A phenylalanine, with a methionine two residues along the same loop, marked the binding site on the target, a DUF3846 domain-containing protein. The binder was a 63-residue minibinder. All structures and binding outcomes described here were computed, and none was measured.

Target sequence: MTKSNMVTMVTVKASGEIVEAEVAINNLRAFQTAVGGDIQVIPYCELFEHKDIIRKCIALCDEEGKLKGKPVNRTATAMWHRGLAERLGAFRMDVLVGDIAFVFGDPEIMAQF

Starting binder sequence: NKEKLSRESRREMLEALLEFLEWAYETGVISDEELKKYIEKFREQYGAENSDLIEEFIKKVIQ

Folding the sequences together gives this model.
């Protein structure tokens, strides 16, 4: 028996570049490096389309991204606002800045998050 | 707080927010009354230096 602790991390950079990596679920440094700071979970941003399949995900941002003056991530912000509208019928006067990491994988492994 | 944001960063945030507000209004997520309420909040928060963007948005979306 081999127990995997690997998940997929797709980073949508503020530049528009998309970077995919396999990371260990317990590798905090990898998530911090991807967002460029201490991580914060983005509420109501729980679906990510990957290779034409909608995945349940956890979305991460830099906790201090706005204080650091990071640029607006228009791609990730659009995804977040669409989710807010579809799930809550709501608009929020808020944006995502910096690089945004979407993390998904085996539900049993993701539950450790 | 907003006072720590650079002028350019605040303007970029407003541009993005107005784009998403327009989308929300056009798709029916928010009502006419809610749109007017959000515009008032944008004027309060951003209007000191970015009223040009807000007024352009009003002309484009409202009438």
């Amino acid at each position: 028996m081999t127990k995997s602790n690997m998940v997929t991390m797709v980073t949508v950079k503020a530049s528009g570049e998309i970077v995919e990596a396999e990371v260990a679920i317990n590798n905090l440094r990898a998530f911090q490096t991807a967002v460029g700071g201490d991580i914060q979970v983005i509420p109501y941003c729980e679906l990510f389309e990957h290779k034409d399949i909608i995945r349940k995900c956890i979305a991460l941002c830099d906790e201090e991204g706005k204080l650091k003056g990071k640029p607006v991530n228009r791609t990730a912000t659009a995804m977040w606002h669409r989710g807010l509208a579809e799930r809550l019928g709501a608009f929020r006067m808020d944006v995502l800045v910096g690089d945004i990491a979407f993390v998904f994988g085996d539900p049993e492994i993701m539950a450790q998050f | 707080n907003k006072e720590k944001l650079s002028r350019e960063s605040r303007r970029e945030m407003l541009e993005a927010l107005l784009e998403f507000l327009e989308w929300a209004y056009e798709t029916g997520v928010i009502s006419d009354e809610e749109l007017k309420k959000y515009i008032e909040k944008f004027r309060e928060q951003y209007g000191a230096e970015n009223s040009d963007l807000i007024e352009e948005f009003i002309k484009k979306v409202i009438q």

Initially, binder L21 and Y38 met target F91, while L17, Y38, K41 and F42 surrounded target M93. Binder F20, W23 and V29 lay along the target helix running from R74 toward A85. Each variant was built on the best design so far, termed the template. Substitutions always refer to the binder.

L17Q+F20P+W23Y+F42I improved predicted affinity greatly over the starting design and became the template. In the first helix, Q17 kept the leucine's contacts with target M93, D94 and V95 and added hydrogen bonds to the R92 and D94 backbone. P20 retained only target H81, where phenylalanine had also reached T77 and A78. Y23 gave up target R82 but hydrogen-bonded to E86, and I42, in the second helix, stayed on M93. Elsewhere, binder I30 gained target F91, while E12 and M13 loosened their hold. New hydrogen bonds or reduced crowding may have helped, but no substitution was isolated.

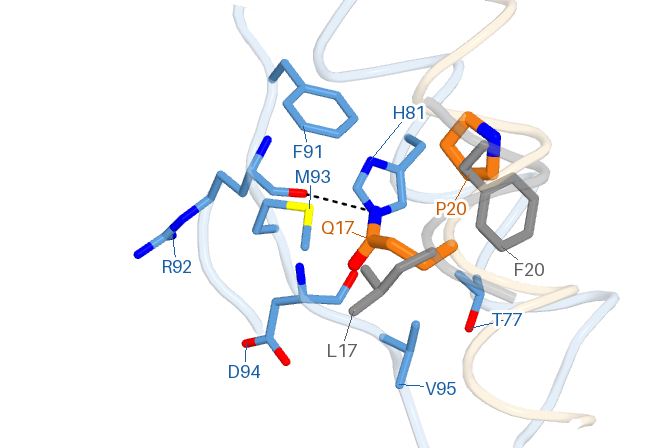
L17Q and F20P near target H81 and F91 to V95, with old side chains in gray, new ones in orange and target residues in blue. In every panel, a dashed line is a polar contact in that particular model; the description keeps to bonds found in a majority of the models.

With V29A+I42L, the binder likely ranked far below the template, and no reliable complex was modelled. V29, in the loop between the helices, had covered target A85, G89 and A90, and I42 had rested on M93. Both changes preserved nonpolar character, and the former contacts did not explain so large a drop.

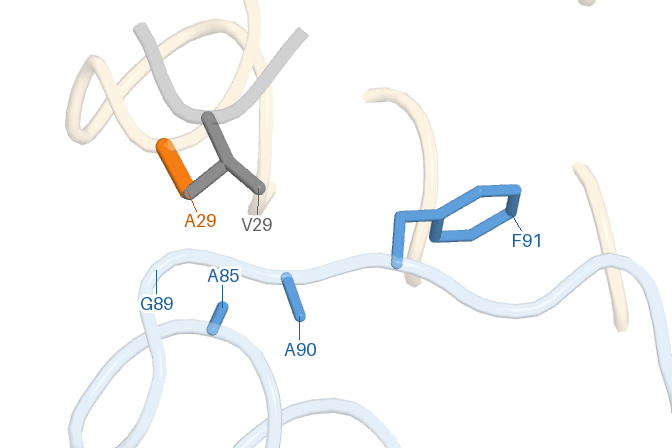
V29A beside target A85, G89, A90 and F91.

E19D+P20K+V29I+Y38I pushed predicted binding sharply downward, leaving the binder's placement uncertain. Aspartate shortened the side chain that had formed a salt bridge with target R74, and lysine put a long, positive group where proline had met H81. V29I enlarged the loop residue, while Y38I removed an aromatic ring from target F91 and M93. Any of these could have contributed.

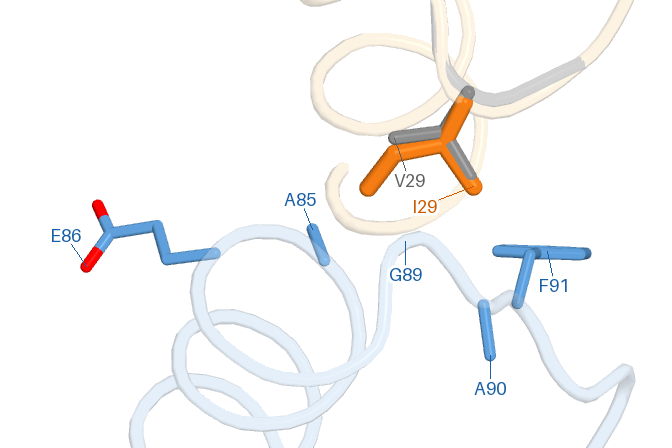
V29I near target A85, E86, G89 and A90, with the variant superposed on the template's pose.

Next to the template, M13A+E19D+V29A+R43I was predicted to bind far worse, without a dependable binding mode. Binder M13 had only grazed target V72 and V95, and R43 had no persistent partner. The more substantial contacts at stake were the E19 salt bridge to target R74 and the fit of V29 against A85, G89 and A90, although their effects could not be separated.

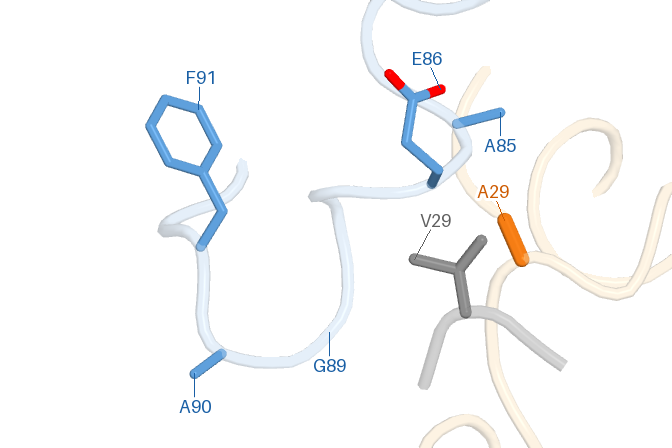
V29A with target A85, E86, G89, A90 and F91.

Predicted affinity was greatly diminished by E15P+L21A, and the complex could not be placed with confidence. Binder E15 had paired with target R74, and L21 had lain against F91. Proline removed the charge and may have distorted the first helix, while alanine took away most of the nonpolar surface offered to the phenyl ring.

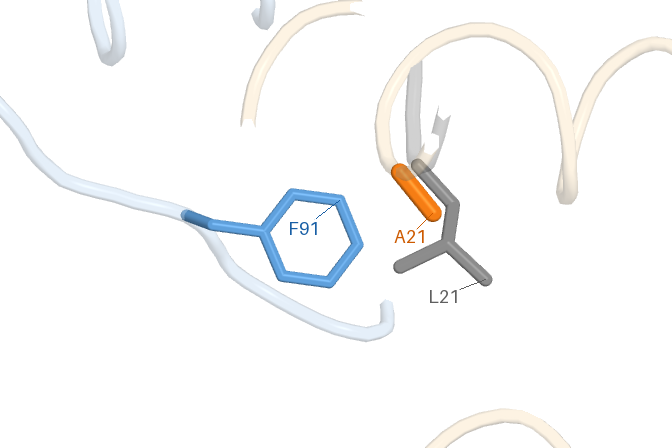
L21A opposite target F91, with the variant overlaid on the template's pose.

A16V+E19P+L21Q+I42T likely ranked far beneath the template as a binder and gave no trustworthy arrangement. Valine added bulk where A16 had sat close to target V72, R74, T77 and V95, and proline replaced the glutamate paired with R74. Glutamine and threonine brought polar groups to positions facing target F91 and M93, respectively, which plausibly made those surfaces less favorable to bury.

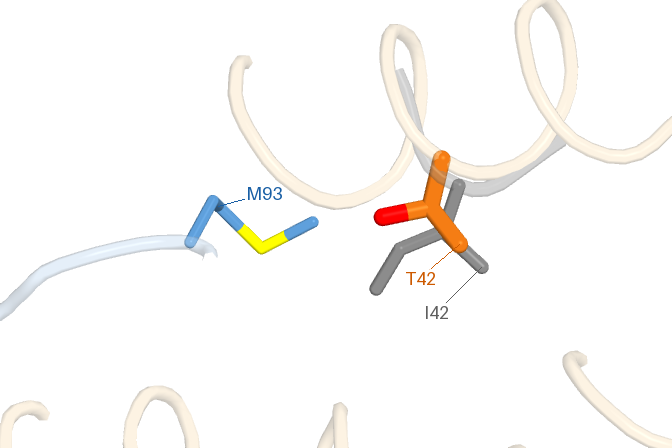
I42T beside target M93, with the variant placed in the template's pose.

E12Q+L21M+I30K+Y38L drove modelled binding steeply down, and no convincing complex emerged. Binder E12 had made only marginal contact with target V72, but L21, I30 and Y38 had all touched F91. Together, a more flexible methionine, a charged lysine and the loss of the tyrosine ring may have dismantled the nonpolar pocket around that residue.

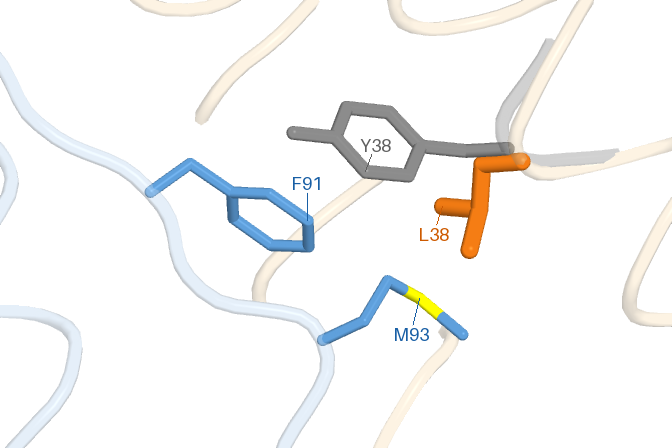
Y38L near target F91 and M93, with the variant superposed on the template's pose.

Relative to the template, L5F+S9Q+Q17L+V29A was predicted to bind better, and it became the new template. Positions 5 and 9 had lacked lasting contacts. Now F5, in the N-terminal loop, lay against target K66, and Q9 hydrogen-bonded to the G69 backbone. L17 lost the glutamine's hydrogen bonds but still covered target M93, D94 and V95, and A29 kept A85 and G89 while releasing A90.

Binder E12 regained target V72, K41 returned to M93 and Y38 hydrogen-bonded to the F91 backbone, although I30 lost contact with F91. The extended interface may have accounted for the gain. Alanine at position 29 was evidently tolerated here, so it did not by itself rule out a well-modelled complex.

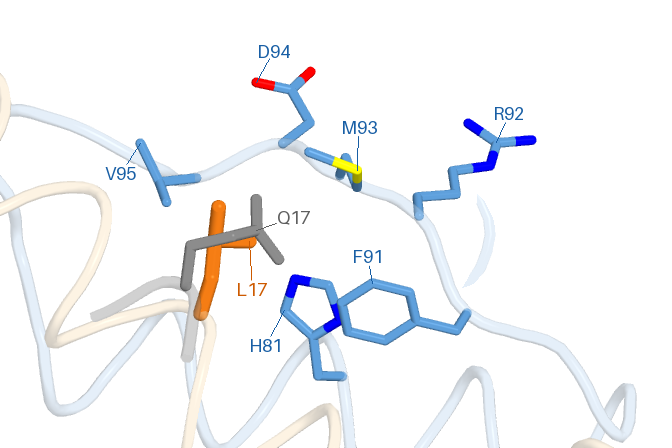
Q17L among target H81, F91, R92, M93, D94 and V95.

Computed affinity was diminished by E12D+A16V. The shorter D12 left target V72 and only brushed R74. V16 pressed against target V72, R74 and T77, which alanine had touched lightly, and binder F5 gained G69. The added contact thus brought no net benefit, perhaps because valine crowded a narrow space and suits helices poorly, or because the glutamate's reach was missed.

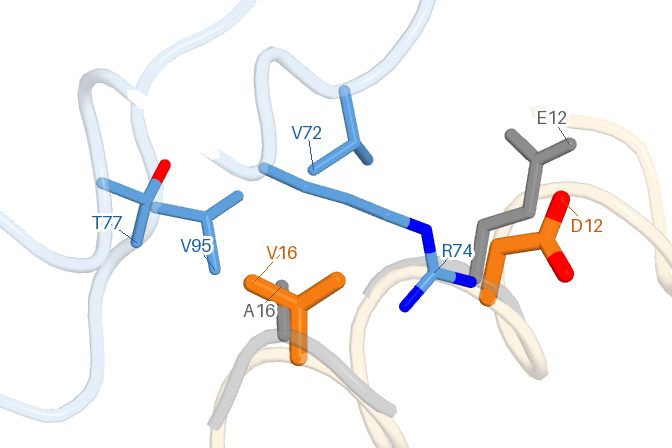
A16V and E12D near target V72, R74, T77 and V95.

With L17I+E19D+L21I+Y38L, the binder was expected to rank far below the template, and its position was unresolved. Binder E19 had no stable partner in this template. However, L17 had covered target M93 to V95, L21 had met F91, and Y38 had engaged both F91 and M93. Isoleucine branches nearer the backbone than leucine and may have fitted differently, while L38 could not supply the tyrosine's hydrogen bond.

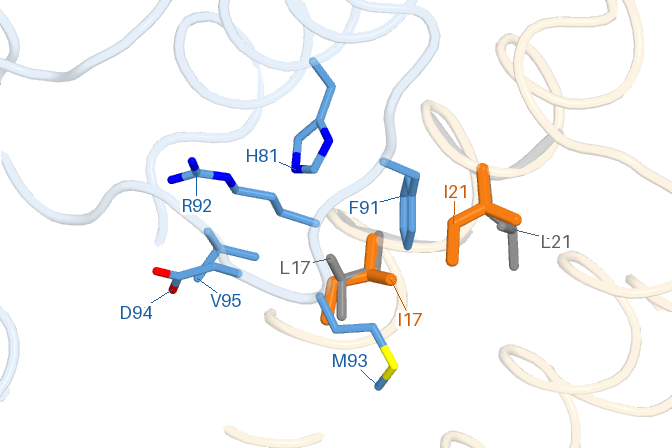
L17I and L21I near target F91 and M93 to V95, with the variant overlaid on the template's pose.

N1S+M13A left predicted binding essentially where it was, and the template was kept. Neither residue at position 1 engaged the target consistently. A13 touched target V95 as methionine had, and binder Q9 gained a hydrogen bond to the K70 backbone. The long side chain at position 13 therefore appeared dispensable.

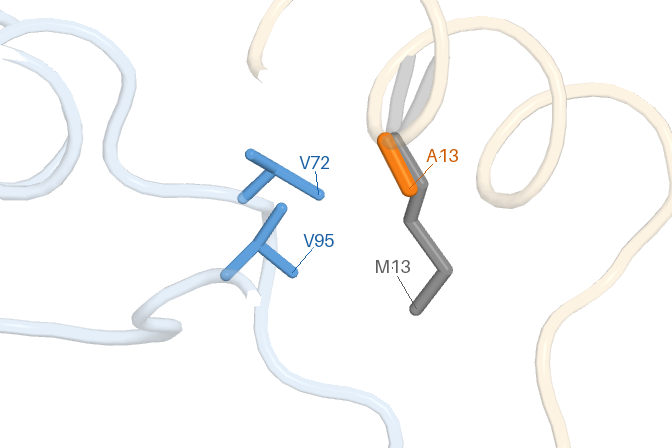
M13A beside target V72 and V95.

Compared with the template, Y23I+Y38V+I42W+Y46W was predicted to bind far less well and had no credible docked structure. Binder Y23 had spanned target R82, A85 and E86 and hydrogen-bonded to E86, while Y38 had bonded to the F91 backbone. Neither replacement could make such bonds. The tryptophans may also have crowded target M93, which I42 had contacted firmly and Y46 only faintly.

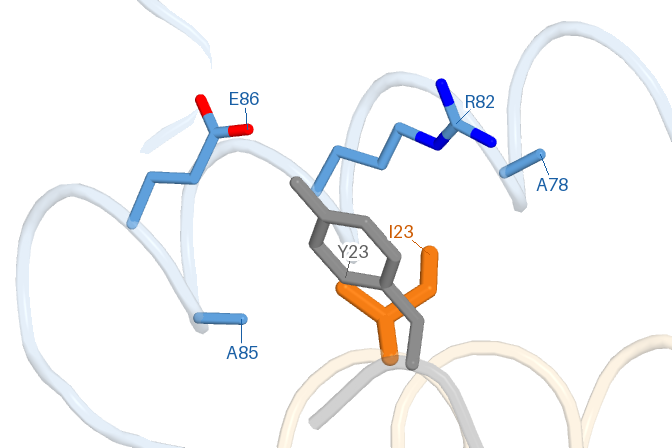
Y23I near target A78, R82, A85 and E86, with the variant placed in the template's pose.

Modelled affinity fell greatly with A16S+L21Y+A24G+Q45P, and the binding geometry became unreliable. Binder L21 and A24 had both met target F91, so a bulky tyrosine and a glycine would have reshaped that pocket. Serine added polarity near target V72 and V95. Proline, replacing a glutamine at the fringe of M93, may have disturbed the second helix.

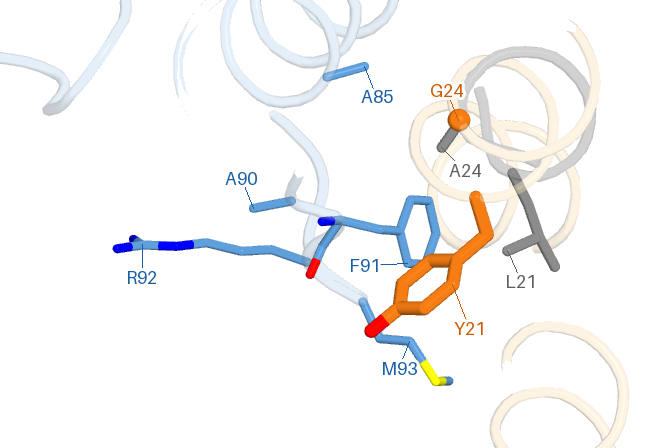
L21Y and A24G around target A90, F91 and M93, with the variant superposed on the template's pose.

A16L+L21M+Y23N+Y38L likely ranked well below the template, by a large margin, with no confidently modelled complex. Leucine demanded more room where alanine had skimmed target V72, R74, T77 and V95. The other substitutions altered the contact of L21 with target F91 and removed the rings that had lain on R82, A85 and E86 and on F91 and M93. Both crowding and lost contact were plausible causes.

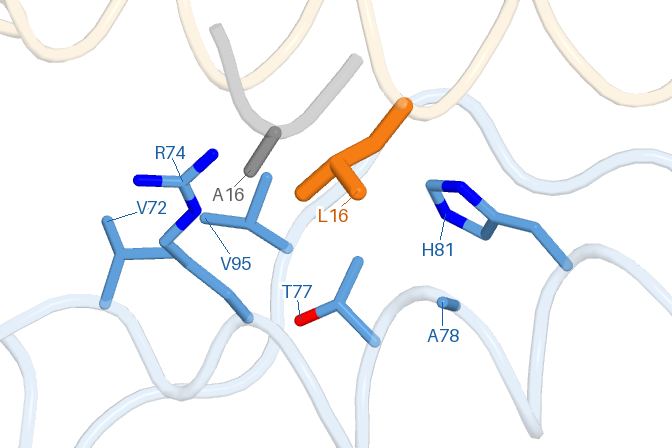
A16L among target V72, R74, T77, A78, H81 and V95.

N1S+P20G moved predicted binding upward and was carried forward as the template. S1 made slight contact with target L67. G20 only grazed target H81 and F91, whereas proline had rested on H81. Because N1S had appeared in a neutral variant, P20G seemed the likelier contributor, though it was not tested alone. The sparse contacts did not explain the gain, but removing proline may have relieved strain in the helix or allowed a closer approach.

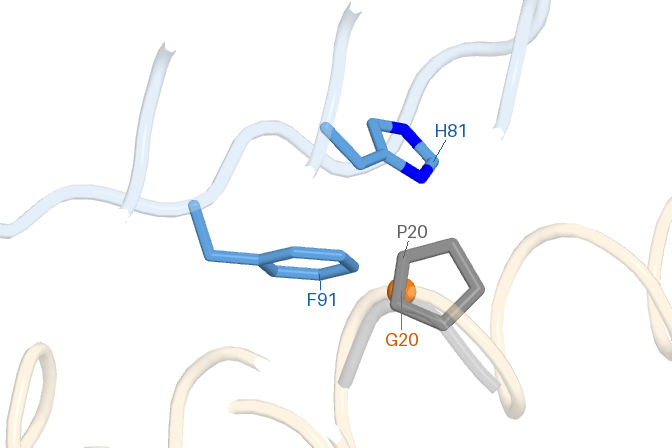
P20G beside target H81 and F91.

Against this template, L17N+G20M was predicted to bind far worse, and no dependable complex was obtained. Asparagine shortened the side chain that had covered target M93, D94 and V95. Polarity alone was an incomplete explanation, since glutamine had been accommodated there. Methionine may have crowded target H81 and F91, although the starting design had held phenylalanine at position 20.

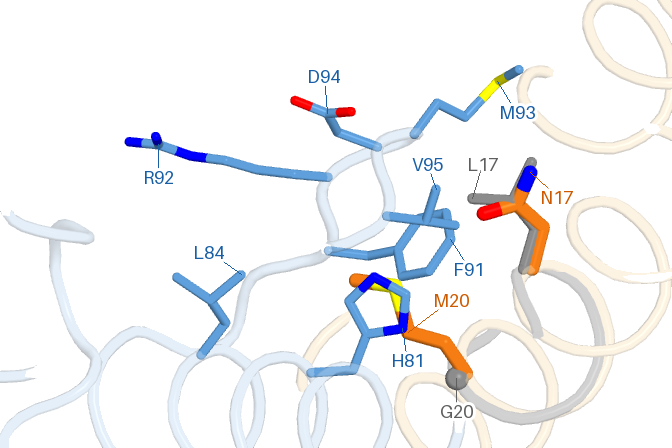
L17N and G20M near target H81, L84, F91 and M93 to V95, with the variant overlaid on the template's pose.

The best design overall was the N1S+P20G variant, which differed from the start by N1S+L5F+S9Q+F20G+W23Y+V29A+F42I. It was predicted to bind far better than the starting design, with a confidently modelled interface.

Final binder sequence: SKEKFSREQRREMLEALLEGLEYAYETGAISDEELKKYIEKIREQYGAENSDLIEEFIKKVIQ

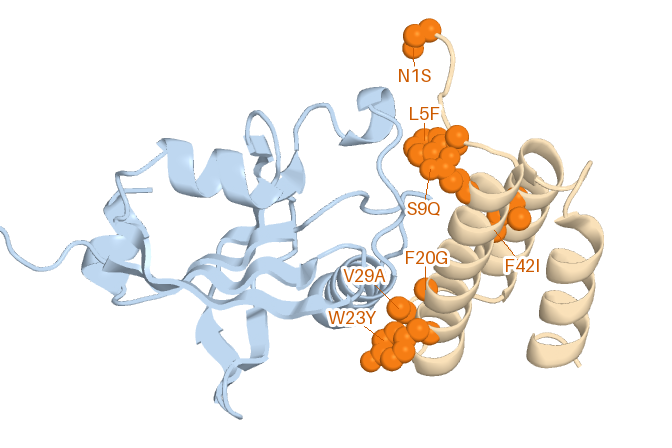
The final complex, with the target in pale blue, the binder in pale orange and side chains that differ from the start as orange spheres.

Overall, the predictions favored a closely fitted nonpolar surface around target F91 and M93. Binder L21 and A24 served F91, while L17, I42 and K41 met M93, and Y38 bridged the two with its ring and a hydrogen bond to the F91 backbone. Every variant that replaced L21 or Y38 fared far worse in the models, although each carried other substitutions.

Along the target helix, the favored design offered glutamates at positions 15 and 19 to R74, a tyrosine at 23 to E86, and small residues at 16, 20 and 29. At the edge of the site, it used an aromatic F5 against target K66, a hydrogen-bonding Q9 at G69 and E12 against V72, whereas position 13 tolerated alanine. The predictions argued against enlarging position 16, putting long side chains at 20, placing polar groups in the nonpolar contacts at 21 and 42, and introducing helical prolines at 15, 19 or 45. These preferences were inferred from combined substitutions and were less certain for any single position.